Replacements in a minibinder against a SnoaL-like domain-containing protein

The binder covered an exposed strand of its target, a SnoaL-like domain-containing protein, together with the short helix leading into that strand, the end of the first helix and part of the neighbouring sheet. All structures and binding effects here were computed, and only experiments could confirm them.

Target sequence: MTTREVVEKFLGLLAAGDPDAVAELFADEIDWYVPGSPQLPWTGRRTTSAEVADYLRVLGENIVPEKNVDHVEALVVDGDRAVLLGEFSRVARSTGRSYQMPVALHFQVTDGEITKLYLYEDTLKVAQAYAE

Starting binder, 86 residues: GVLREVTLTLKDGSELVVEEYEDFFLIIYKLTDGSIYLMRVDKEDVDVEDFANEFKKYYEDGEVDLDDPFTAYDVKYKIIEKLLNQ

The two are predicted to dock like this:
């Protein structure tokens, strides 16, 4: 699979809410970063594909999946690197608050496997959505 | 995994893909400018082909506003209720 095809498959599997299938797209050792409040259990750095599945499962338990909307405005590919530009819309299960903001995801893809994923988003908006 | 998939070409040339999972449909719009929208809906006992055709109709009638992605939530829910009550 090309870099573009890997990222497109990631999008479909993520939107379907299948953490184990998403994790299968990753190399065993990875450079993963999701910024945000340390009080939210899905944020932070991870180094293995198994940890990706665990955090996606935790994130999935904290959103209302039927109210997710993923908008991909552009997917910019240059060799092994890709940047997804778009907007994610979510509802926090615990508070019922909706949040949406521009996002970027920086991928590296080596030999058809994702080796890096960094998320860039409005961490204040996310933290406020989950604040009691 | 995906149980069934329906792909429809819309009047404006964009592509609607509906993937059926055990408990939900994944709805994918692929616009002609290269942008993509992804969302899901609990399918109940609704047939995937019937859902896809109804969604295409609502989209082509202007009932889905991509500038406000939460409007698609109302449309997909209305379609499910409509098809369950036939």

The binder's fourth strand paired with the target strand, I36 and L38 making backbone hydrogen bonds to target V72 and D70. Binder Y21, F24 and L26 lay against the target's first helix, while the binder's second helix brought P69, F70, Y73 and K76 to the sheet and short helix. Each variant was compared with its parent, the best design up to that point.

1. R40K left predicted binding unchanged. The arginine, on the fourth strand, had hydrogen-bonded to the backbone of target A16 and rested on target P65. Lysine kept the charge and the bond but left the proline, while binder F70 picked up target Q100. The starting design remained the parent.

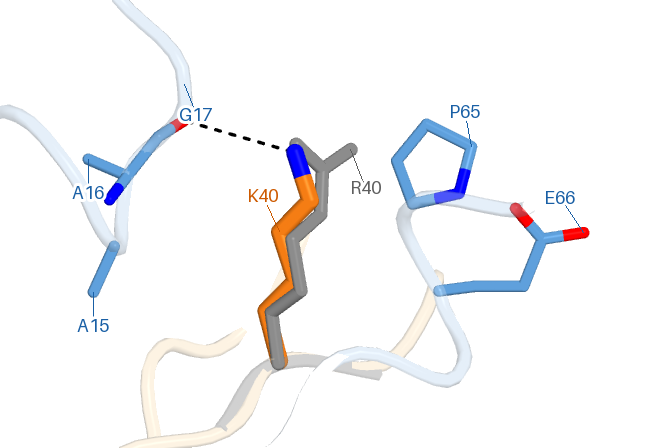
R40K is shown near target A16 and P65, with the old side chain gray, the new one orange and target residues blue. These views use one predicted model apiece and draw its polar contacts as dashes; only those that persist from model to model count as bonds in the text.

2. With R40H+F70M, computed binding went down. Histidine traded the bond to target A16 for one to the backbone of target P65, and lay against P65 and E66. Methionine lost the hold that the F70 ring had on target S89 and S98. That lost packing was a plausible cause, though the replacements were not separated.

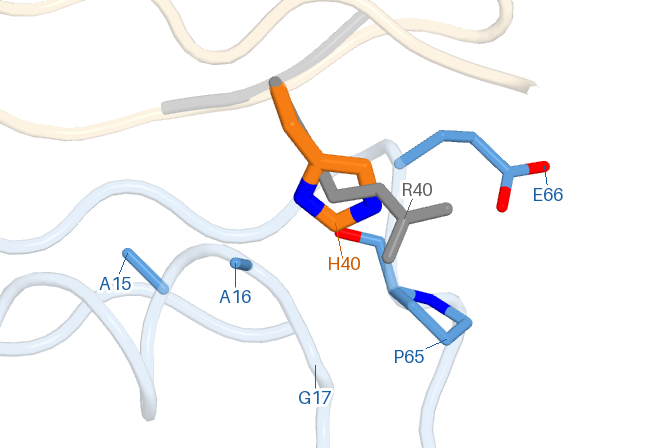
R40H is shown beside target A16, P65 and E66.

3. I36P made predicted binding far weaker. Isoleucine had paired through its backbone with target V72, whereas the variant could not be placed reliably on the target. Proline lacks an amide hydrogen and fits strands poorly, so it probably disrupted the pairing.

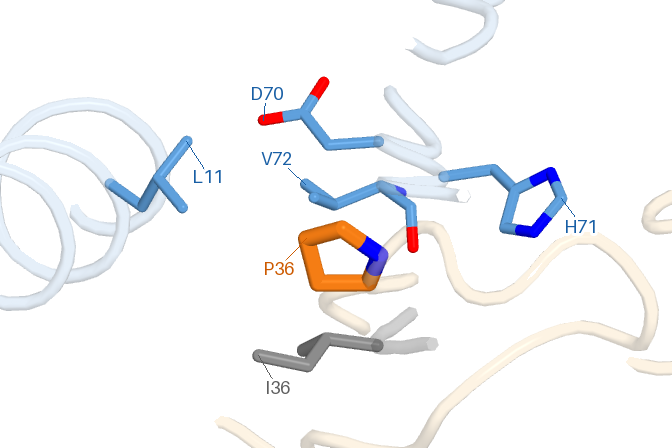
I36P is overlaid on the parent's pose near target D70, H71 and V72.

4. Y37T was predicted to be harmless. Tyrosine, midway along the paired strand, had both hydrogen-bonded to and leaned on target H71. Threonine kept only the bond, and binder F70 lost touch with target S89. The ring seemed dispensable, but the parent was kept.

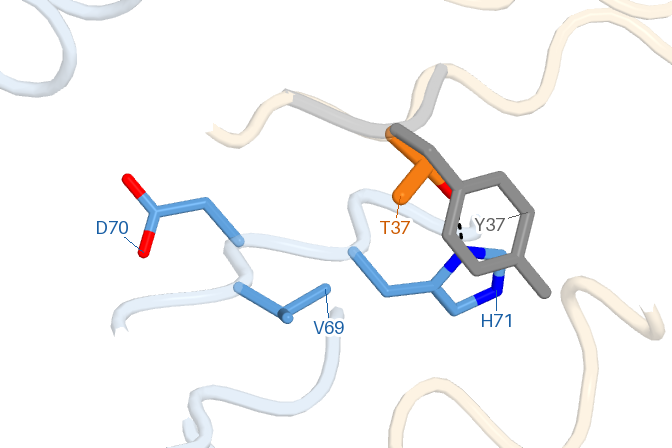
Y37T is shown opposite target V69, D70 and H71.

5. V41T+Y77K was far superior by the score and became the parent. Neither original residue had a lasting target contact. Threonine, on the fourth strand, just grazed target E66, and lysine, on the second helix, made no stable contact. Elsewhere, binder D67 gained a backbone hydrogen bond with target Q100 but approached the similarly charged target E87, and binder F70 left target S89. These shifts hardly explained so large a gain. Added polarity and positive charge may have suited this acidic surface, but neither replacement could be credited alone.

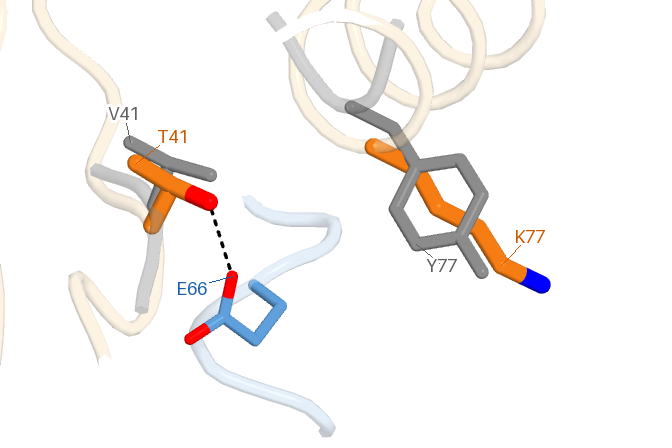
V41T+Y77K is shown with target E66.

6. Computed binding held level with I36V. The shorter side chain preserved the backbone bond to target V72, as expected of another branched residue well suited to strands.

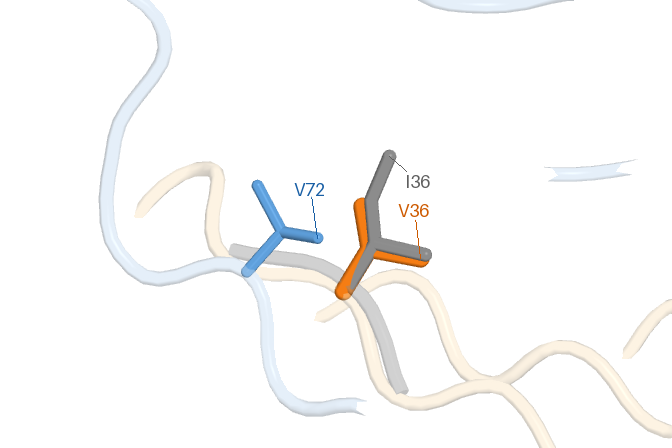
I36V is shown next to target V72.

7. S35V+I36F was predicted to be harmful. Valine lay on target E73 as serine had, and phenylalanine kept the strand pairing while adding contacts with target L11 and V72. Binder D67 drew away from target E87 and Q100. A nonpolar group beside the glutamate may have outweighed the extra packing, although the bulky ring could also have contributed.

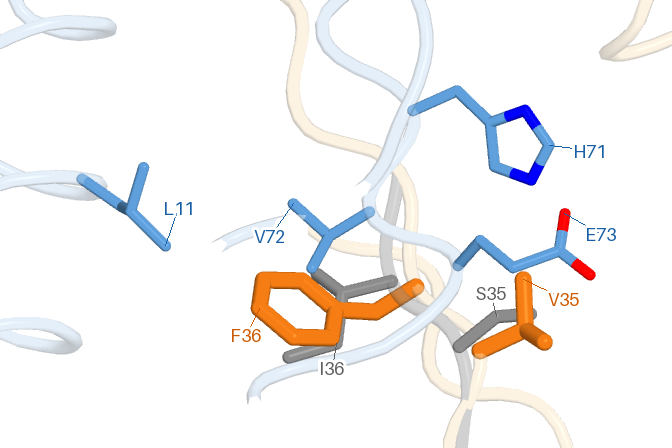
S35V+I36F is shown with target L11, V72 and E73.

8. I36M made no clear difference to predicted binding. Methionine retained the backbone bond and added side-chain contact with target V72, while binder D67 again left target E87 and Q100. As with valine, the backbone seemed to matter more here than side-chain shape.

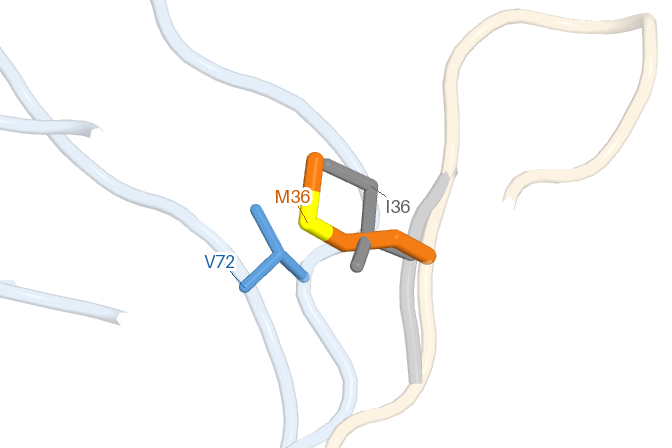
I36M is shown against target V72.

9. R40I was about equal to the parent by the score. Isoleucine stayed against target P65 but could not bond to target A16. Neither that bond nor the positive charge appeared essential.

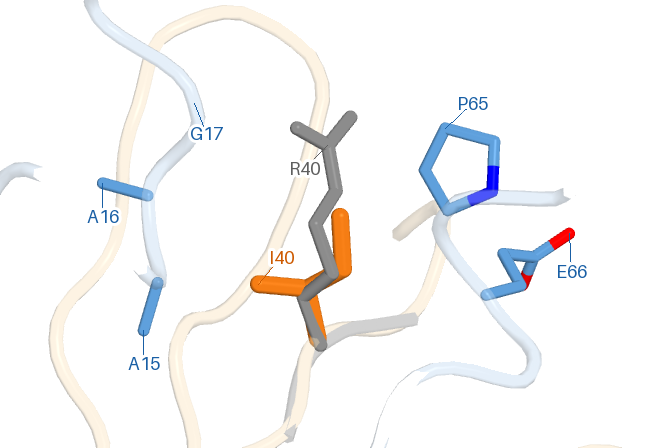
R40I is shown near target A16, P65 and E66.

10. Predicted binding was weaker with S35M. Methionine touched target E73, like the serine before it, and binder D67 lost its contacts with target E87 and Q100. That loss had been tolerated with I36M, so the likelier problem was a larger, greasy side chain beside a carboxylate, which also fitted the S35V+I36F result.

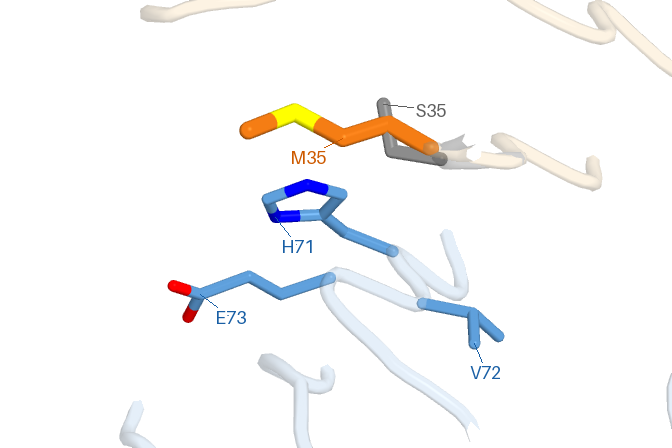
S35M is shown beside target H71, V72 and E73.

11. L38F left computed binding about where it was. Phenylalanine preserved leucine's backbone bond to target D70 and its packing against target A15 and D70, and also reached target L11. This largely hydrophobic spot apparently had room for a ring without rewarding it.

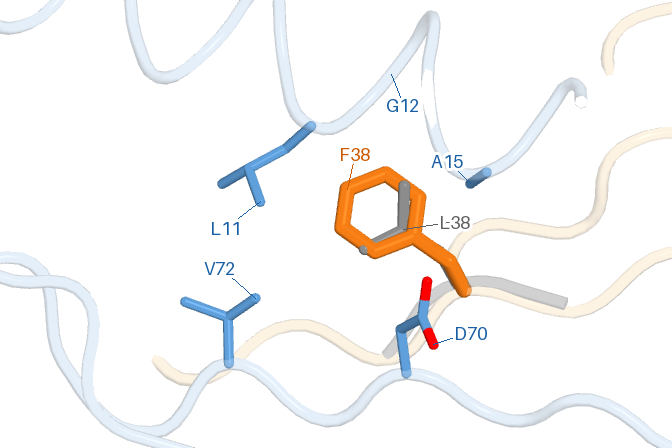
L38F is shown among target L11, A15 and D70.

12. Computed binding went down sharply with D42R+P69L. In the parent, D42 on the fourth strand lay against target E66 and made a backbone hydrogen bond with it, despite their like charges. Arginine kept only the packing, and leucine lost the proline's seat on target V69. Binder R40 gained a salt bridge to target E66 and binder L38 reached target L11, but binder Y73 left target E66 and the binder's D67 contacts disappeared. Better charge pairing evidently did not compensate, and either replacement could have done the damage.

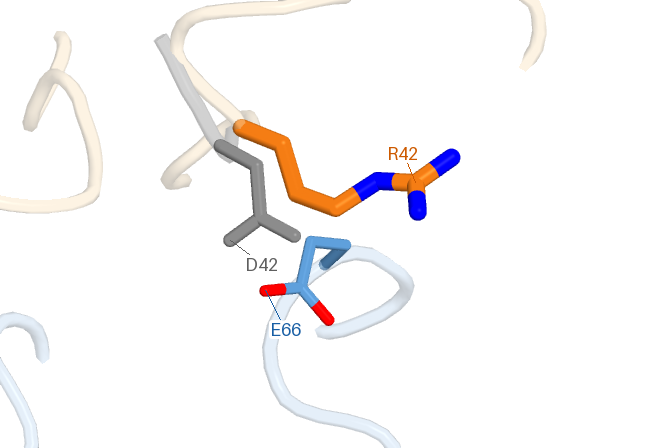
D42R is shown with target E66.

13. Y37N was inferior by the score. Asparagine kept the hydrogen bond to target H71 without the ring's packing. Binder F70 regained target S89, but the backbone bonds from binder D42 to target E66 and binder D67 to target Q100 were lost. Threonine had shed the ring harmlessly in the earlier parent, so asparagine's poorer fit to a strand was a more plausible explanation.

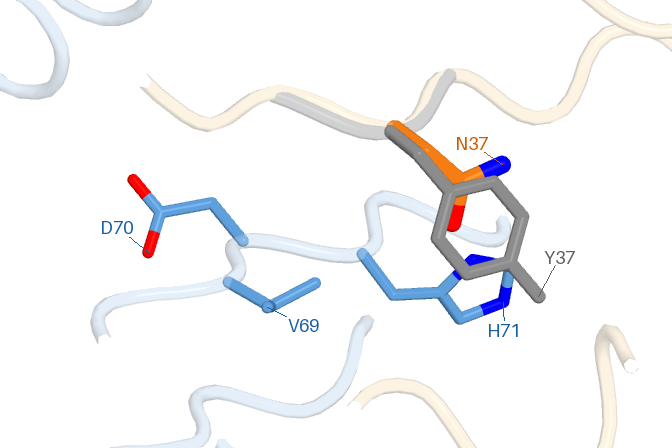
Y37N is shown across from target V69, D70 and H71.

14. T41H+P69Y was predicted to be neutral. Histidine settled against target E66, which threonine had only brushed. Tyrosine kept the proline's contact with target V69, spread over target S89, V91 and S98, and hydrogen-bonded to that last serine. The wider footprint brought no net gain, for reasons the contacts did not reveal, and the parent stayed.

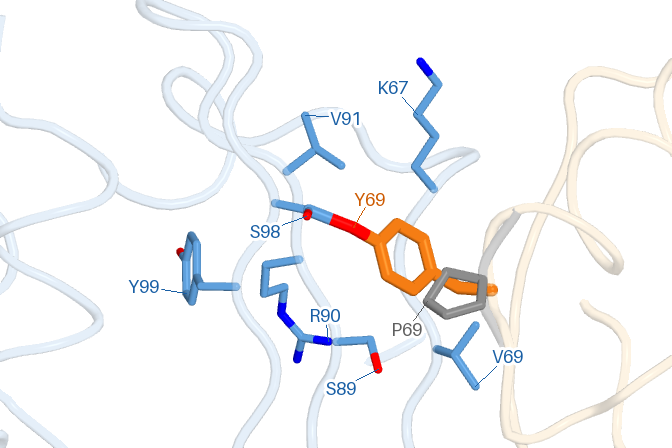
P69Y is shown with target V69, S89, V91 and S98.

15. L26R weakened predicted binding. Leucine, on the third strand, had covered target G12 and A15. Arginine did too and bonded to the glycine's backbone, but the bonds from binder R40 to target A16 and binder D42 to target E66 were lost. A long, charged side chain probably suited this small nonpolar patch poorly.

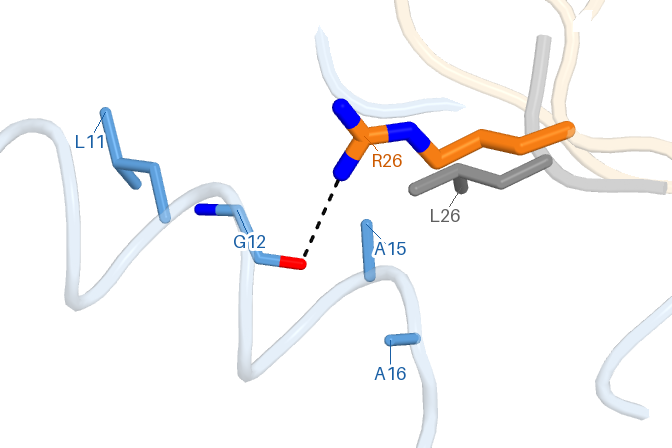
L26R is shown against target G12, A15 and A16.

16. R40K, now made in the V41T+Y77K parent, again left computed binding essentially unchanged. Lysine held the bond to target A16 and let go of target P65. Binder D42 lost its bond and packing with target E66, and binder D67 its bond with target Q100, suggesting that these contacts were not critical.

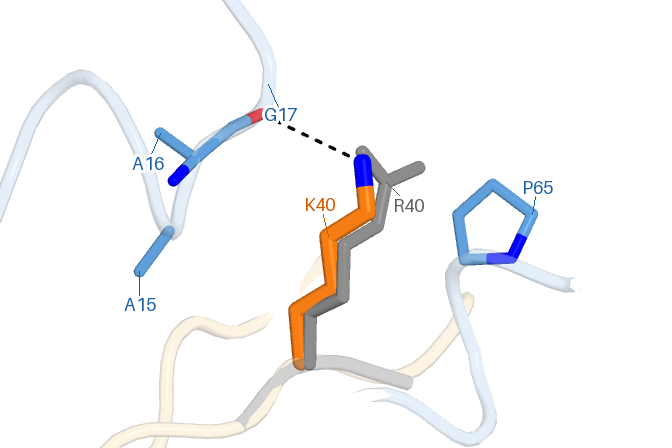
R40K is shown near target A16, G17 and P65.

17. With Y59L, computed binding went up, and this variant became the parent. Neither residue, on the binder's first helix, made lasting contact with the target. Binder F70, however, now lay on target S89, R90 and V91, while binder D67 withdrew from target E87 and Q100. The effect was presumably indirect, perhaps a repacking within the binder that seated its second helix better.

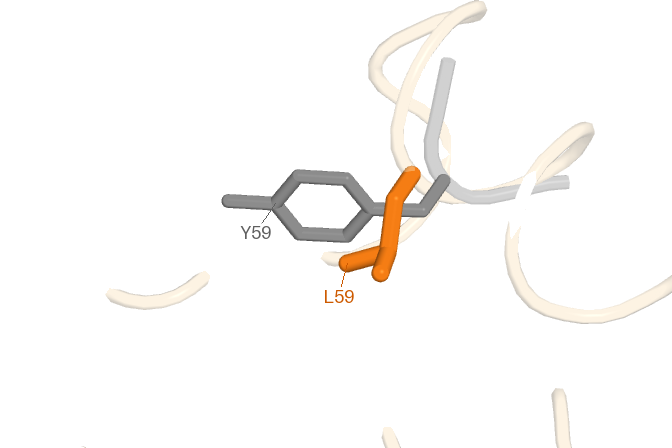
Y59L is shown with no target residue near enough to draw.

The best design carried V41T+Y59L+Y77K. Its predicted binding was far stronger than that of the starting binder, and its interface was modelled with confidence.

Final sequence: GVLREVTLTLKDGSELVVEEYEDFFLIIYKLTDGSIYLMRTDKEDVDVEDFANEFKKYLEDGEVDLDDPFTAYDVKKKIIEKLLNQ

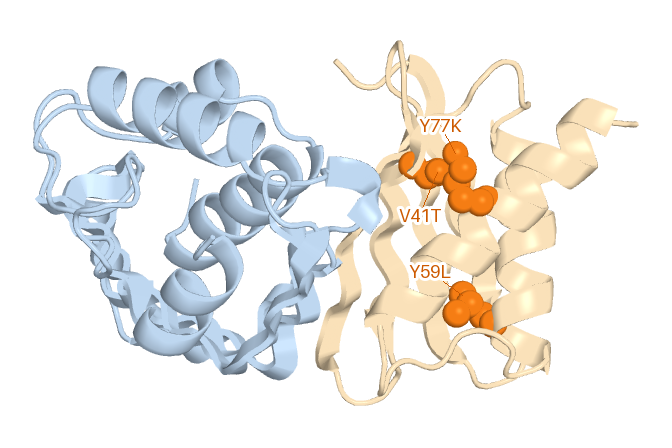
The whole final complex is shown with the target pale blue, the binder pale orange and the replaced side chains as orange spheres.

Overall, the predictions favored a binder whose strand paired with target D70 and V72 through positions 38 and 36, where several hydrophobic side chains served. Along that strand they favored a small polar residue at 35, beside target E73, and a strand-forming hydrogen-bond partner at 37, while 40 accepted arginine, lysine or isoleucine. On the flanks, they favored leucine at 26 over target G12 and A15, a residue at 69 that stayed on target V69, and phenylalanine at 70 on the sheet. The gains came from positions with little or no direct contact, T41 together with K77, and L59, whereas extra contacts alone guaranteed nothing. The choices to avoid were proline at 36, methionine at 35, asparagine at 37 and arginine at 26, along with the combinations R40H+F70M, S35V+I36F and D42R+P69L.